# Reading a nanobody interface, one replacement at a time

The target is a TetR/AcrR family transcriptional regulator C-terminal ligand-binding domain-containing protein from unclassified Streptomyces; the sequence shown may be one domain of it.

Target sequence: MLDIDIPDTGSLRGDLIALTEQVAALVTGVRTRAVVRALASGTGLADDELAALARDFFADRFAREQPVFARAAARGELPPGADPKLLLDLIAGAVWVRAVLRNEPVPPGFAAAVVDGVLPGTG

Starting nanobody, numbered sequentially along the chain: QVQLVESGGGLVQPGGSLRLSCAASGSISSFVAIGWYRQAPGEQRESVASMTGEGRTFYADSVKGRFTISRDNAKNTVALQMNSLKPEDTAVYYCHAVVNEDGRWYQYWGQGTQVTVSS

In silico complex, binder last:
């Protein structure tokens, strides 16, 4: 249930927008939000078992998202010095601040605005 | 640290063929992407052909149907078969790799091999 469809839209921008929308759906979805938010929080200061589960979950997601970036790299779309993990952190973080910390709706166009904010001009 | 060494460049007549090879010091099956760029004098370096670690290929429009990228994981090499060569293909060709090292992606370049298409 916490799985994702790996997008293949033909561009890094399109793929990242689709991933951002999937993060938003997981974090806000009726069936997924409680589990996803618990994994992210670690639920308790001393709960090492939940922390280990969270690490495994996010490592697995990063591994499965690599084809997005591999295709982008092969197309020459990666910025110099790219850090795909940081790019994903920035995108997911924006969604988490909006949807979880502030508990606000994720508006239409938010995903595109976030992605455009983290992908500077191609120069 | 990955090292890339190109070979196979040279002088060829229009319509001819060349095969470039790139030997890598790291396992190319684990690379994020590997491929070929070229640079003609006074121009910017451009992507020619590339392949992801899973084998998906991409080609510049100017070379589609004439160039084929392939890899040999056992020999740890990637090759560019260049057919129907034109004078505008004249350039230094560089092997290029993107490698994931502990979550950070590094780019590595070969030193380049000259391809000259002239009668």
């Amino acid at each position: 249930m916490l799985d994702i469809d790996i997008p293949d839209t033909g561009s890094l921008r399109g793929d990242l927008i689709a991933l951002t929308e999937q993060v938003a759906a997981l974090v806000t979805g009726v069936r997924t939000r409680a589990v996803v938010r618990a994994l992210a929080s670690g639920t308790g200061l001393a709960d090492d078992e939940l922390a280990a589960l969270a690490r495994d979950f996010f490592a697995d997601r990063f591994a499965r998202e690599q084809p997005v970036f591999a295709r982008a790299a092969a197309r020459g779309e990666l910025p110099p010095g790219a850090d795909p993990k940081l790019l994903l952190d920035l995108i997911a973080g924006a969604v988490w601040v909006r949807a979880v910390l502030r508990n606000e709706p994720v508006p239409p166009g938010f995903a595109a605005a976030v992605v455009d904010g983290v992908l500077p001009g191609t120069g | 640290q990955v090292q890339l060494v190109e070979s196979g460049g040279g002088l060829v007549q229009p319509g001819g063929s060349l095969r470039l090879s790139c030997a890598a010091s790291g396992s190319i099956s684990s690379f994020v992407a590997i491929g070929w760029y070229r640079q003609a004098p006074g121009e910017q370096r451009e992507s020619v052909a590339s392949m992801t670690g899973e084998g998906r290929t991409f080609y510049a429009d100017s070379v589609k149907g004439r160039f084929t990228i392939s890899r040999d994981n056992a020999k740890n090499t990637v090759a560019l078969q260049m057919n129907s060569l034109k004078p505008e293909d004249t350039a230094v060709y560089y092997c290029h790799a993107v490698v994931n090292e502990d979550g950070r992606w590094y780019q590595y370049w070969g030193q380049g091999t000259q391809v000259t298409v002239s009668s």

Structures and binding effects here are all computed, not measured, and may be mistaken.

## CDR2 and CDR3 near R71 and D83

Q: The starting design is the first current lead. Its F58, in CDR2, packs against R71, A74 and R75 on a target helix. The variant is F58Y, which keeps the aromatic ring and adds a hydroxyl. What happens to binding?

A: The replacement is predicted to be tolerated, with affinity about unchanged, so the current lead stays as it is. The model doesn't place Y58 firmly enough to list its contacts. A likely reason for the small effect is that tyrosine keeps the ring and nearly the same size.

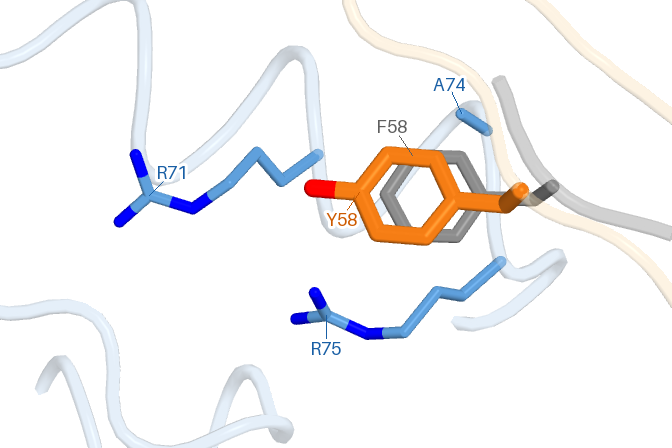
F58Y, with the old side chain in gray, the new one in orange and target residues R71, A74 and R75 in blue. Here and below, any dashes link polar atoms that lie close in one sampled model; the description keeps to bonds found in a majority of the models.

Q: Two replacements now come together, E54M in CDR2 and N100V in CDR3. In the current lead, the binder's E54 makes only slight contact with the target's P67, and N100 has no lasting contact with the target. Does trading two polar side chains for hydrophobic ones matter here?

A: The pair is expected to reduce affinity, and the current lead is kept. Neither new side chain has a dependable modelled position, so the contacts don't explain the loss. Nor can it be assigned to one replacement, since the two are never tried apart.

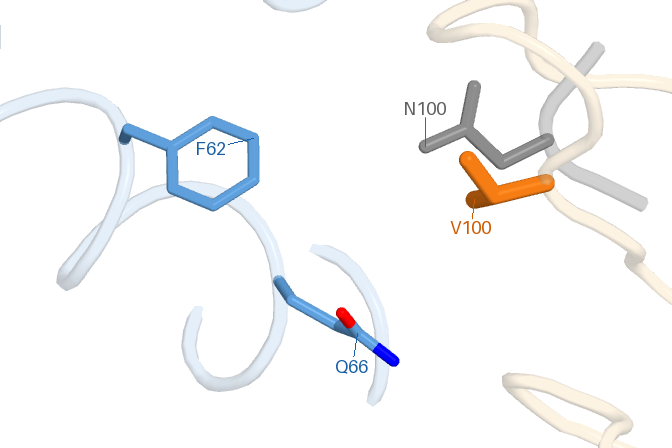
N100V, one of the two replacements in this variant, with target residues F62 and Q66.

Q: R104, in CDR3, lightly touches the target's D83, an acidic loop residue. The variant R104E reverses the binder's charge. How much does that cost?

A: Very little: the modelled interaction is about as strong as before, and R104 remains in the current lead. No reliable contacts can be read for E104. Because the arginine made so slight a contact with D83, there was probably little attraction to lose.

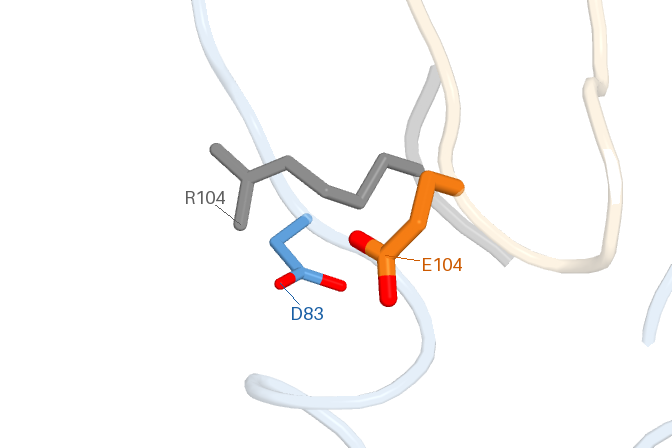
R104E, with target residue D83.

Q: G103, also in CDR3, has no side chain beyond a hydrogen and only grazes D83, P84 and K85 on the target. The variant G103W puts a large aromatic group there. Does the extra surface help?

A: Affinity is predicted to stay about level, so the glycine stays. W103 does pack against the target's F62, P84 and K85, but the binder's W105 loses its packing on Q66. The new contacts may simply be offset by the lost one.

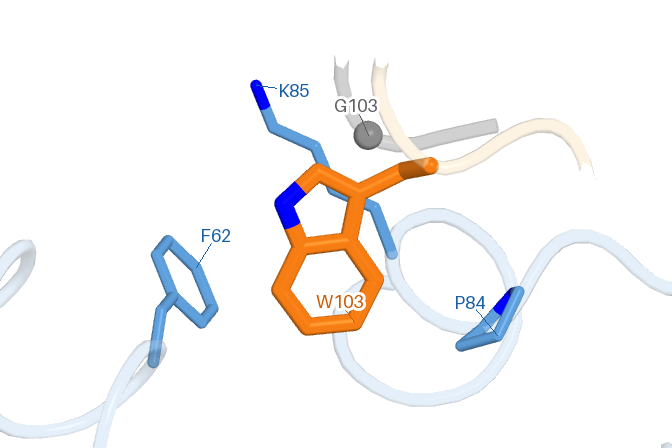
G103W, with target residues F62, P84 and K85.

Q: The next variant combines R56E in CDR2 with Q107H in CDR3. R56 forms a salt bridge with the target's D8 but sits close to R71, which carries the same positive charge. Q107 has only a light touch on P80. What does the pair do?

A: It is expected to enhance affinity, by a plain margin, and both replacements are carried into the new current lead. E56 now forms a salt bridge with R71 and packs on it, while lying near the like-charged D8. The side chain of H107 hydrogen-bonds to the backbone of L78 and packs on P80. Either change, or both, could be behind the gain.

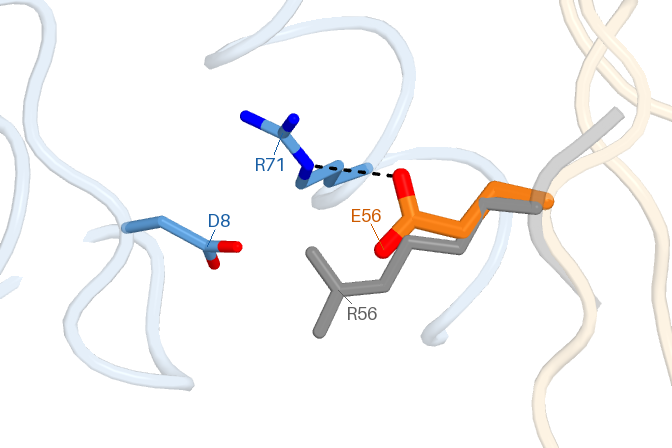
R56E, one of the two replacements in this variant, with target residues D8 and R71.

## The small residues A73 and A74

Q: S50, in CDR2, is a small polar residue. Its side chain hydrogen-bonds to the backbone of the target's A74 and also packs on that alanine. The variant S50Q stays polar but is longer. Is polarity enough?

A: Apparently not, as the replacement is predicted to be severely damaging. S50 stays in the current lead. Q50 has no settled position in the model, so its contacts can't be described. The likeliest problem is size, with a longer side chain where a small one fits against A74.

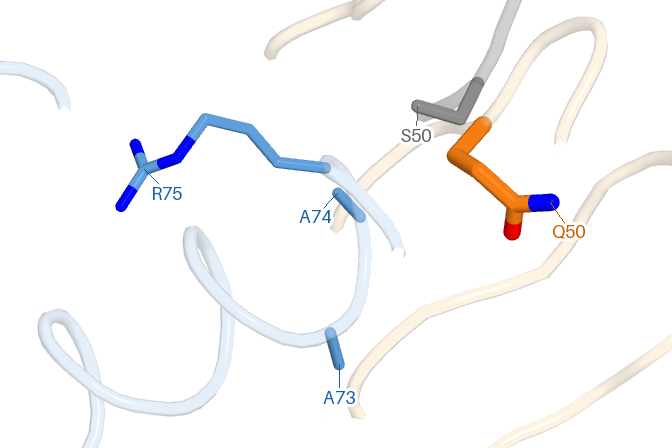
S50Q, with target residues A73, A74 and R75.

Q: The same serine is replaced again in S50R, this time together with V98I in CDR3. V98 packs on the target's A73. One change brings length and positive charge, the other a slightly larger hydrophobic side chain. How does the pair fare?

A: The modelled interaction gets much weaker, and the current lead is unchanged. Neither R50 nor I98 is placed with confidence. The bulk of arginine at position 50 is a plausible cause, in line with S50Q, but the share due to V98I is unknown.

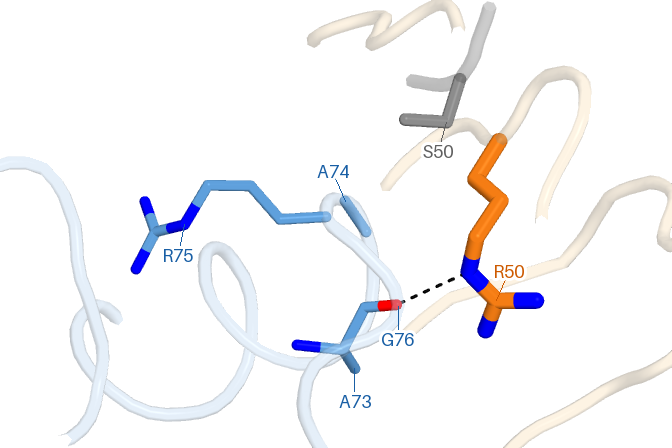
S50R, one of the two replacements in this variant, with target residues A73, A74, R75 and G76.

Q: A33, in CDR1, packs on the target's A73 and A74, small against small. G103, in CDR3, has slight contact with A82, D83 and P84. The variant joins A33P and G103S. What follows?

A: A large loss of affinity is predicted, and neither replacement is kept. The model gives no trustworthy contacts for P33 or S103. Proline restricts the backbone, which may disturb CDR1, but this variant can't separate its effect from that of the serine.

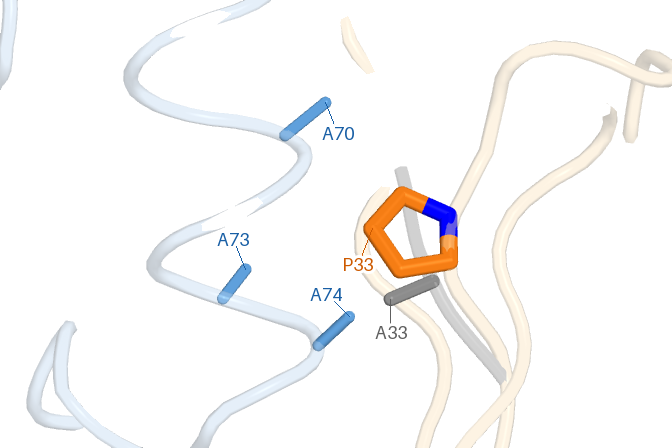
A33P, one of the two replacements in this variant, with target residues A70, A73 and A74.

## CDR3 and CDR2 from G81 to R71

Q: Y106, in CDR3, packs on G81 in a target loop. The variant Y106Q swaps the aromatic ring for a smaller, polar side chain. Is the ring worth having?

A: The replacement is predicted to be strongly advantageous, and Q106 joins the current lead. Yet Q106 makes only slight contact with P80 and G81. The listed contacts therefore don't explain so large a gain.

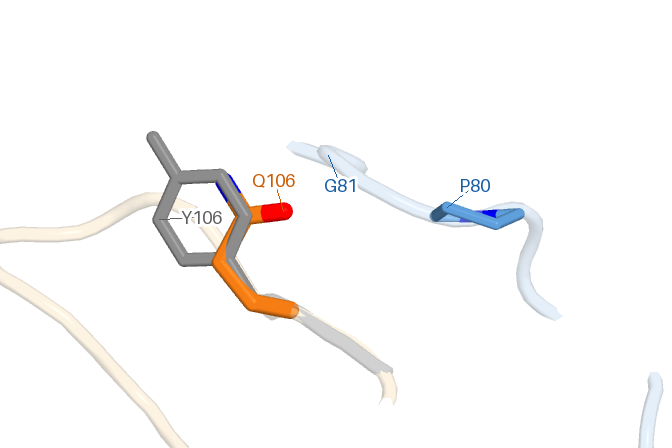
Y106Q, with target residues P80 and G81.

Q: E56 now holds its salt bridge with the target's R71, packs on it and sits near the like-charged D8. The variant E56W gives up charge for a large aromatic side chain. Does binding suffer?

A: It is predicted to hold about steady, and E56 is retained. W56 packs on R71 and A74, though the binder's F58 loses its packing on R71. New packing may make up for the missing salt bridge.

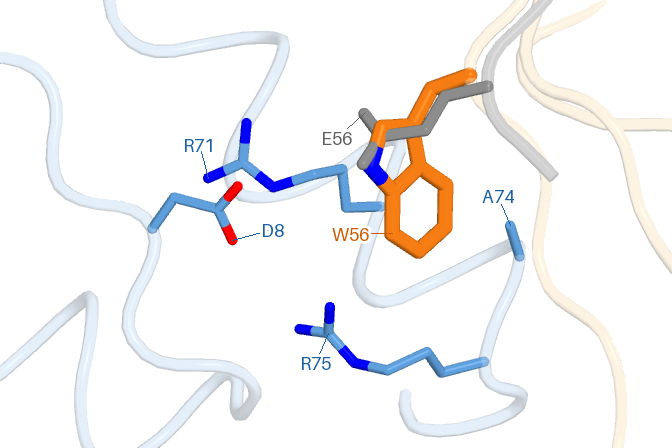
E56W, with target residues D8, R71, A74 and R75.

Q: W105, in CDR3, packs on F69, A70, A73, L78 and P84 of the target, and its backbone hydrogen-bonds with the backbone of G81 and A82. The variant W105Y keeps an aromatic ring but makes it smaller. Which size suits the site?

A: The smaller one, by this prediction: affinity is expected to improve plainly, and Y105 enters the current lead. It keeps the packing on F69, A73, L78 and P84 and the backbone hydrogen bonds, losing only A70. Tyrosine may be large enough for this surface, but the contacts alone don't show why it does better.

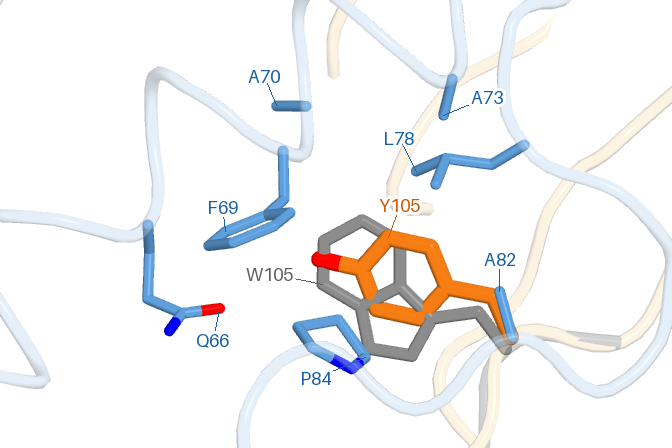
W105Y, with target residues Q66, F69, A70, A73, L78, A82 and P84.

Q: V32M in CDR1 and F58W in CDR2 are tried together. V32 packs on the target's A70, and F58 on R71, A74 and R75. Both replacements are larger and still largely hydrophobic. Do they add grip?

A: On the contrary, the pair is predicted to be highly damaging, and the current lead stands. M32 packs on F69 and A70, while W58 keeps A74 and R75 but loses R71. The binder's Y105 also loses its packing on A73. Added bulk may push neighbors out of place, though which replacement does so is unresolved.

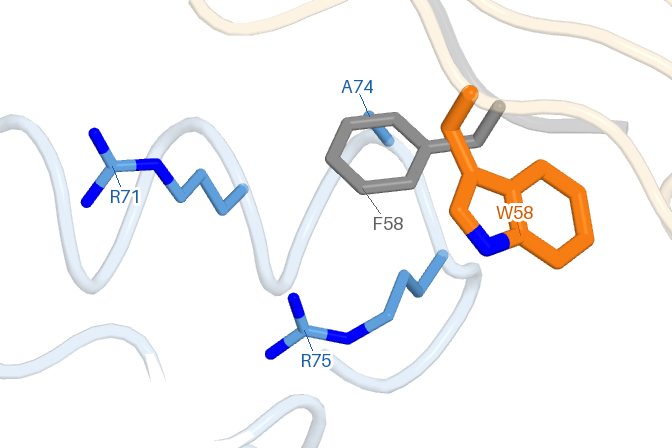
F58W, one of the two replacements in this variant, with target residues R71, A74 and R75.

Q: Y105 packs on F69, A73, L78 and P84, with backbone hydrogen bonds to G81 and A82. The variant Y105T removes the ring and leaves a small polar side chain. Can hydrogen bonding stand in for it?

A: Not fully, it seems, since the modelled interaction gets weaker and Y105 is kept. The side chain of T105 hydrogen-bonds to the backbone of P79, G81 and A82, and the existing backbone bonds remain. It packs on L78 and A82, however, and no longer on F69, A73 or P84. The lost aromatic packing probably outweighs the added polar contacts.

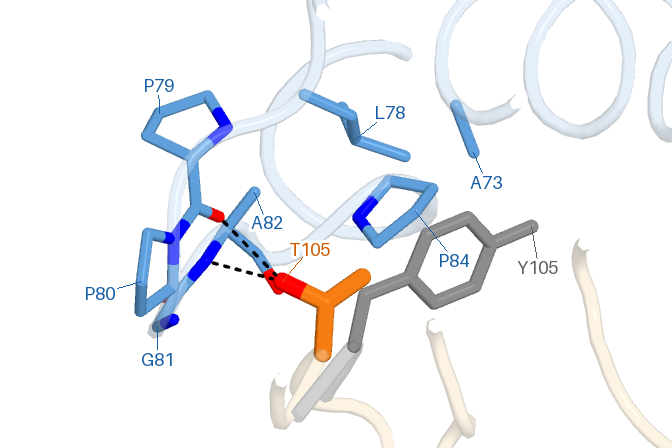
Y105T, with target residues A73, L78, P79, P80, G81, A82 and P84.

Q: E56 comes up once more, in the variant E56Q, which keeps nearly the same shape but drops the negative charge. What is the salt bridge with R71 worth?

A: Not much, by this prediction, as affinity comes out about equal and E56 stays. Q56 still packs on R71. Losing the attraction to R71 may be balanced by losing the repulsion from D8.

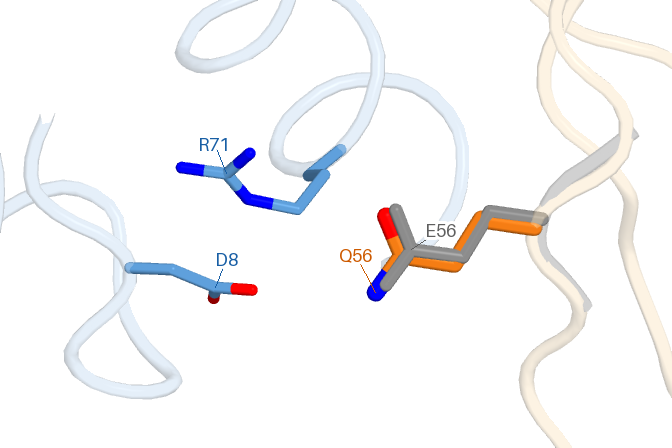
E56Q, with target residues D8 and R71.

## CDR1 against A73 and A74

Q: A33 packs on the target's A73 and A74. The variant A33L, made alone, offers a larger hydrophobic side chain to the same two alanines. Is more hydrophobic surface better?

A: The replacement is expected to reduce affinity sharply, and A33 is kept. L33 still packs on A73 and A74, and the binder's R104 gains packing on D83. But S50 loses both its hydrogen bond and its packing at A74, and E56 loses its packing on R71. Leucine's bulk probably disturbs these neighbors.

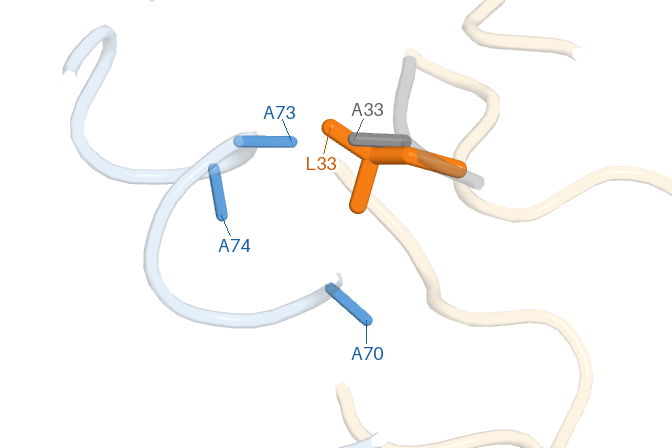
A33L, with target residues A70, A73 and A74.

## The final design

The overall best is the current lead that carries R56E, Q107H, Y106Q and W105Y, predicted to bind far better than the starting design.

Final nanobody: QVQLVESGGGLVQPGGSLRLSCAASGSISSFVAIGWYRQAPGEQRESVASMTGEGETFYADSVKGRFTISRDNAKNTVALQMNSLKPEDTAVYYCHAVVNEDGRYQHYWGQGTQVTVSS

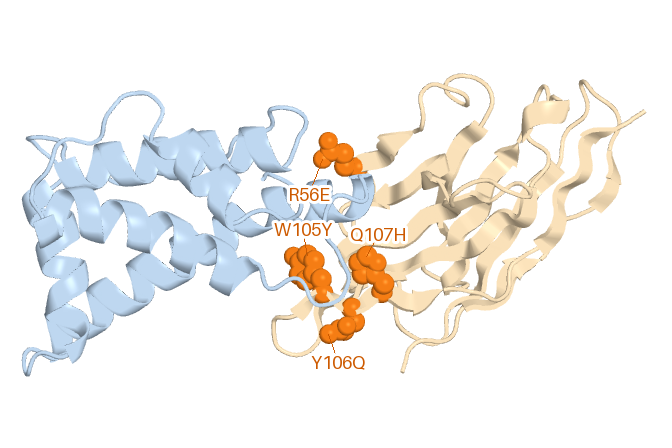
The whole final complex, with the target in pale blue, the binder in pale orange and the side chains that differ from the start as orange spheres.

## What this target wants from a binder

The predictions favor small side chains facing A73 and A74. Position 50 suits serine, small and able to hydrogen-bond to the backbone of A74, and position 33 suits alanine. Longer or bulkier residues at either are best avoided: S50Q and A33L each do great predicted harm alone.

Position 105 favors a mid-sized aromatic. Tyrosine is predicted to beat both tryptophan and threonine, while its backbone also bonds to G81 and A82. Position 58 accepts phenylalanine or tyrosine against R71, A74 and R75; tryptophan is doubtful, having been tried only alongside V32M.

Position 56 is forgiving, with glutamate, glutamine and tryptophan all predicted about equal beside R71. At 106, glutamine is strongly preferred to tyrosine, for reasons the contacts don't reveal. Histidine at 107 is a reasonable choice for reaching the backbone of L78, but its benefit was never separated from that of R56E.

V32 and V98 supply small hydrophobic contacts to A70 and A73, and enlarging them is unproven because each was changed only in a pair. Positions 103 and 104 tolerated G103W and R104E in the starting design, so extra bulk or a changed charge there promises little. The broad lesson is to favor fit over size: a larger side chain can gain contacts of its own and still cost its neighbors theirs.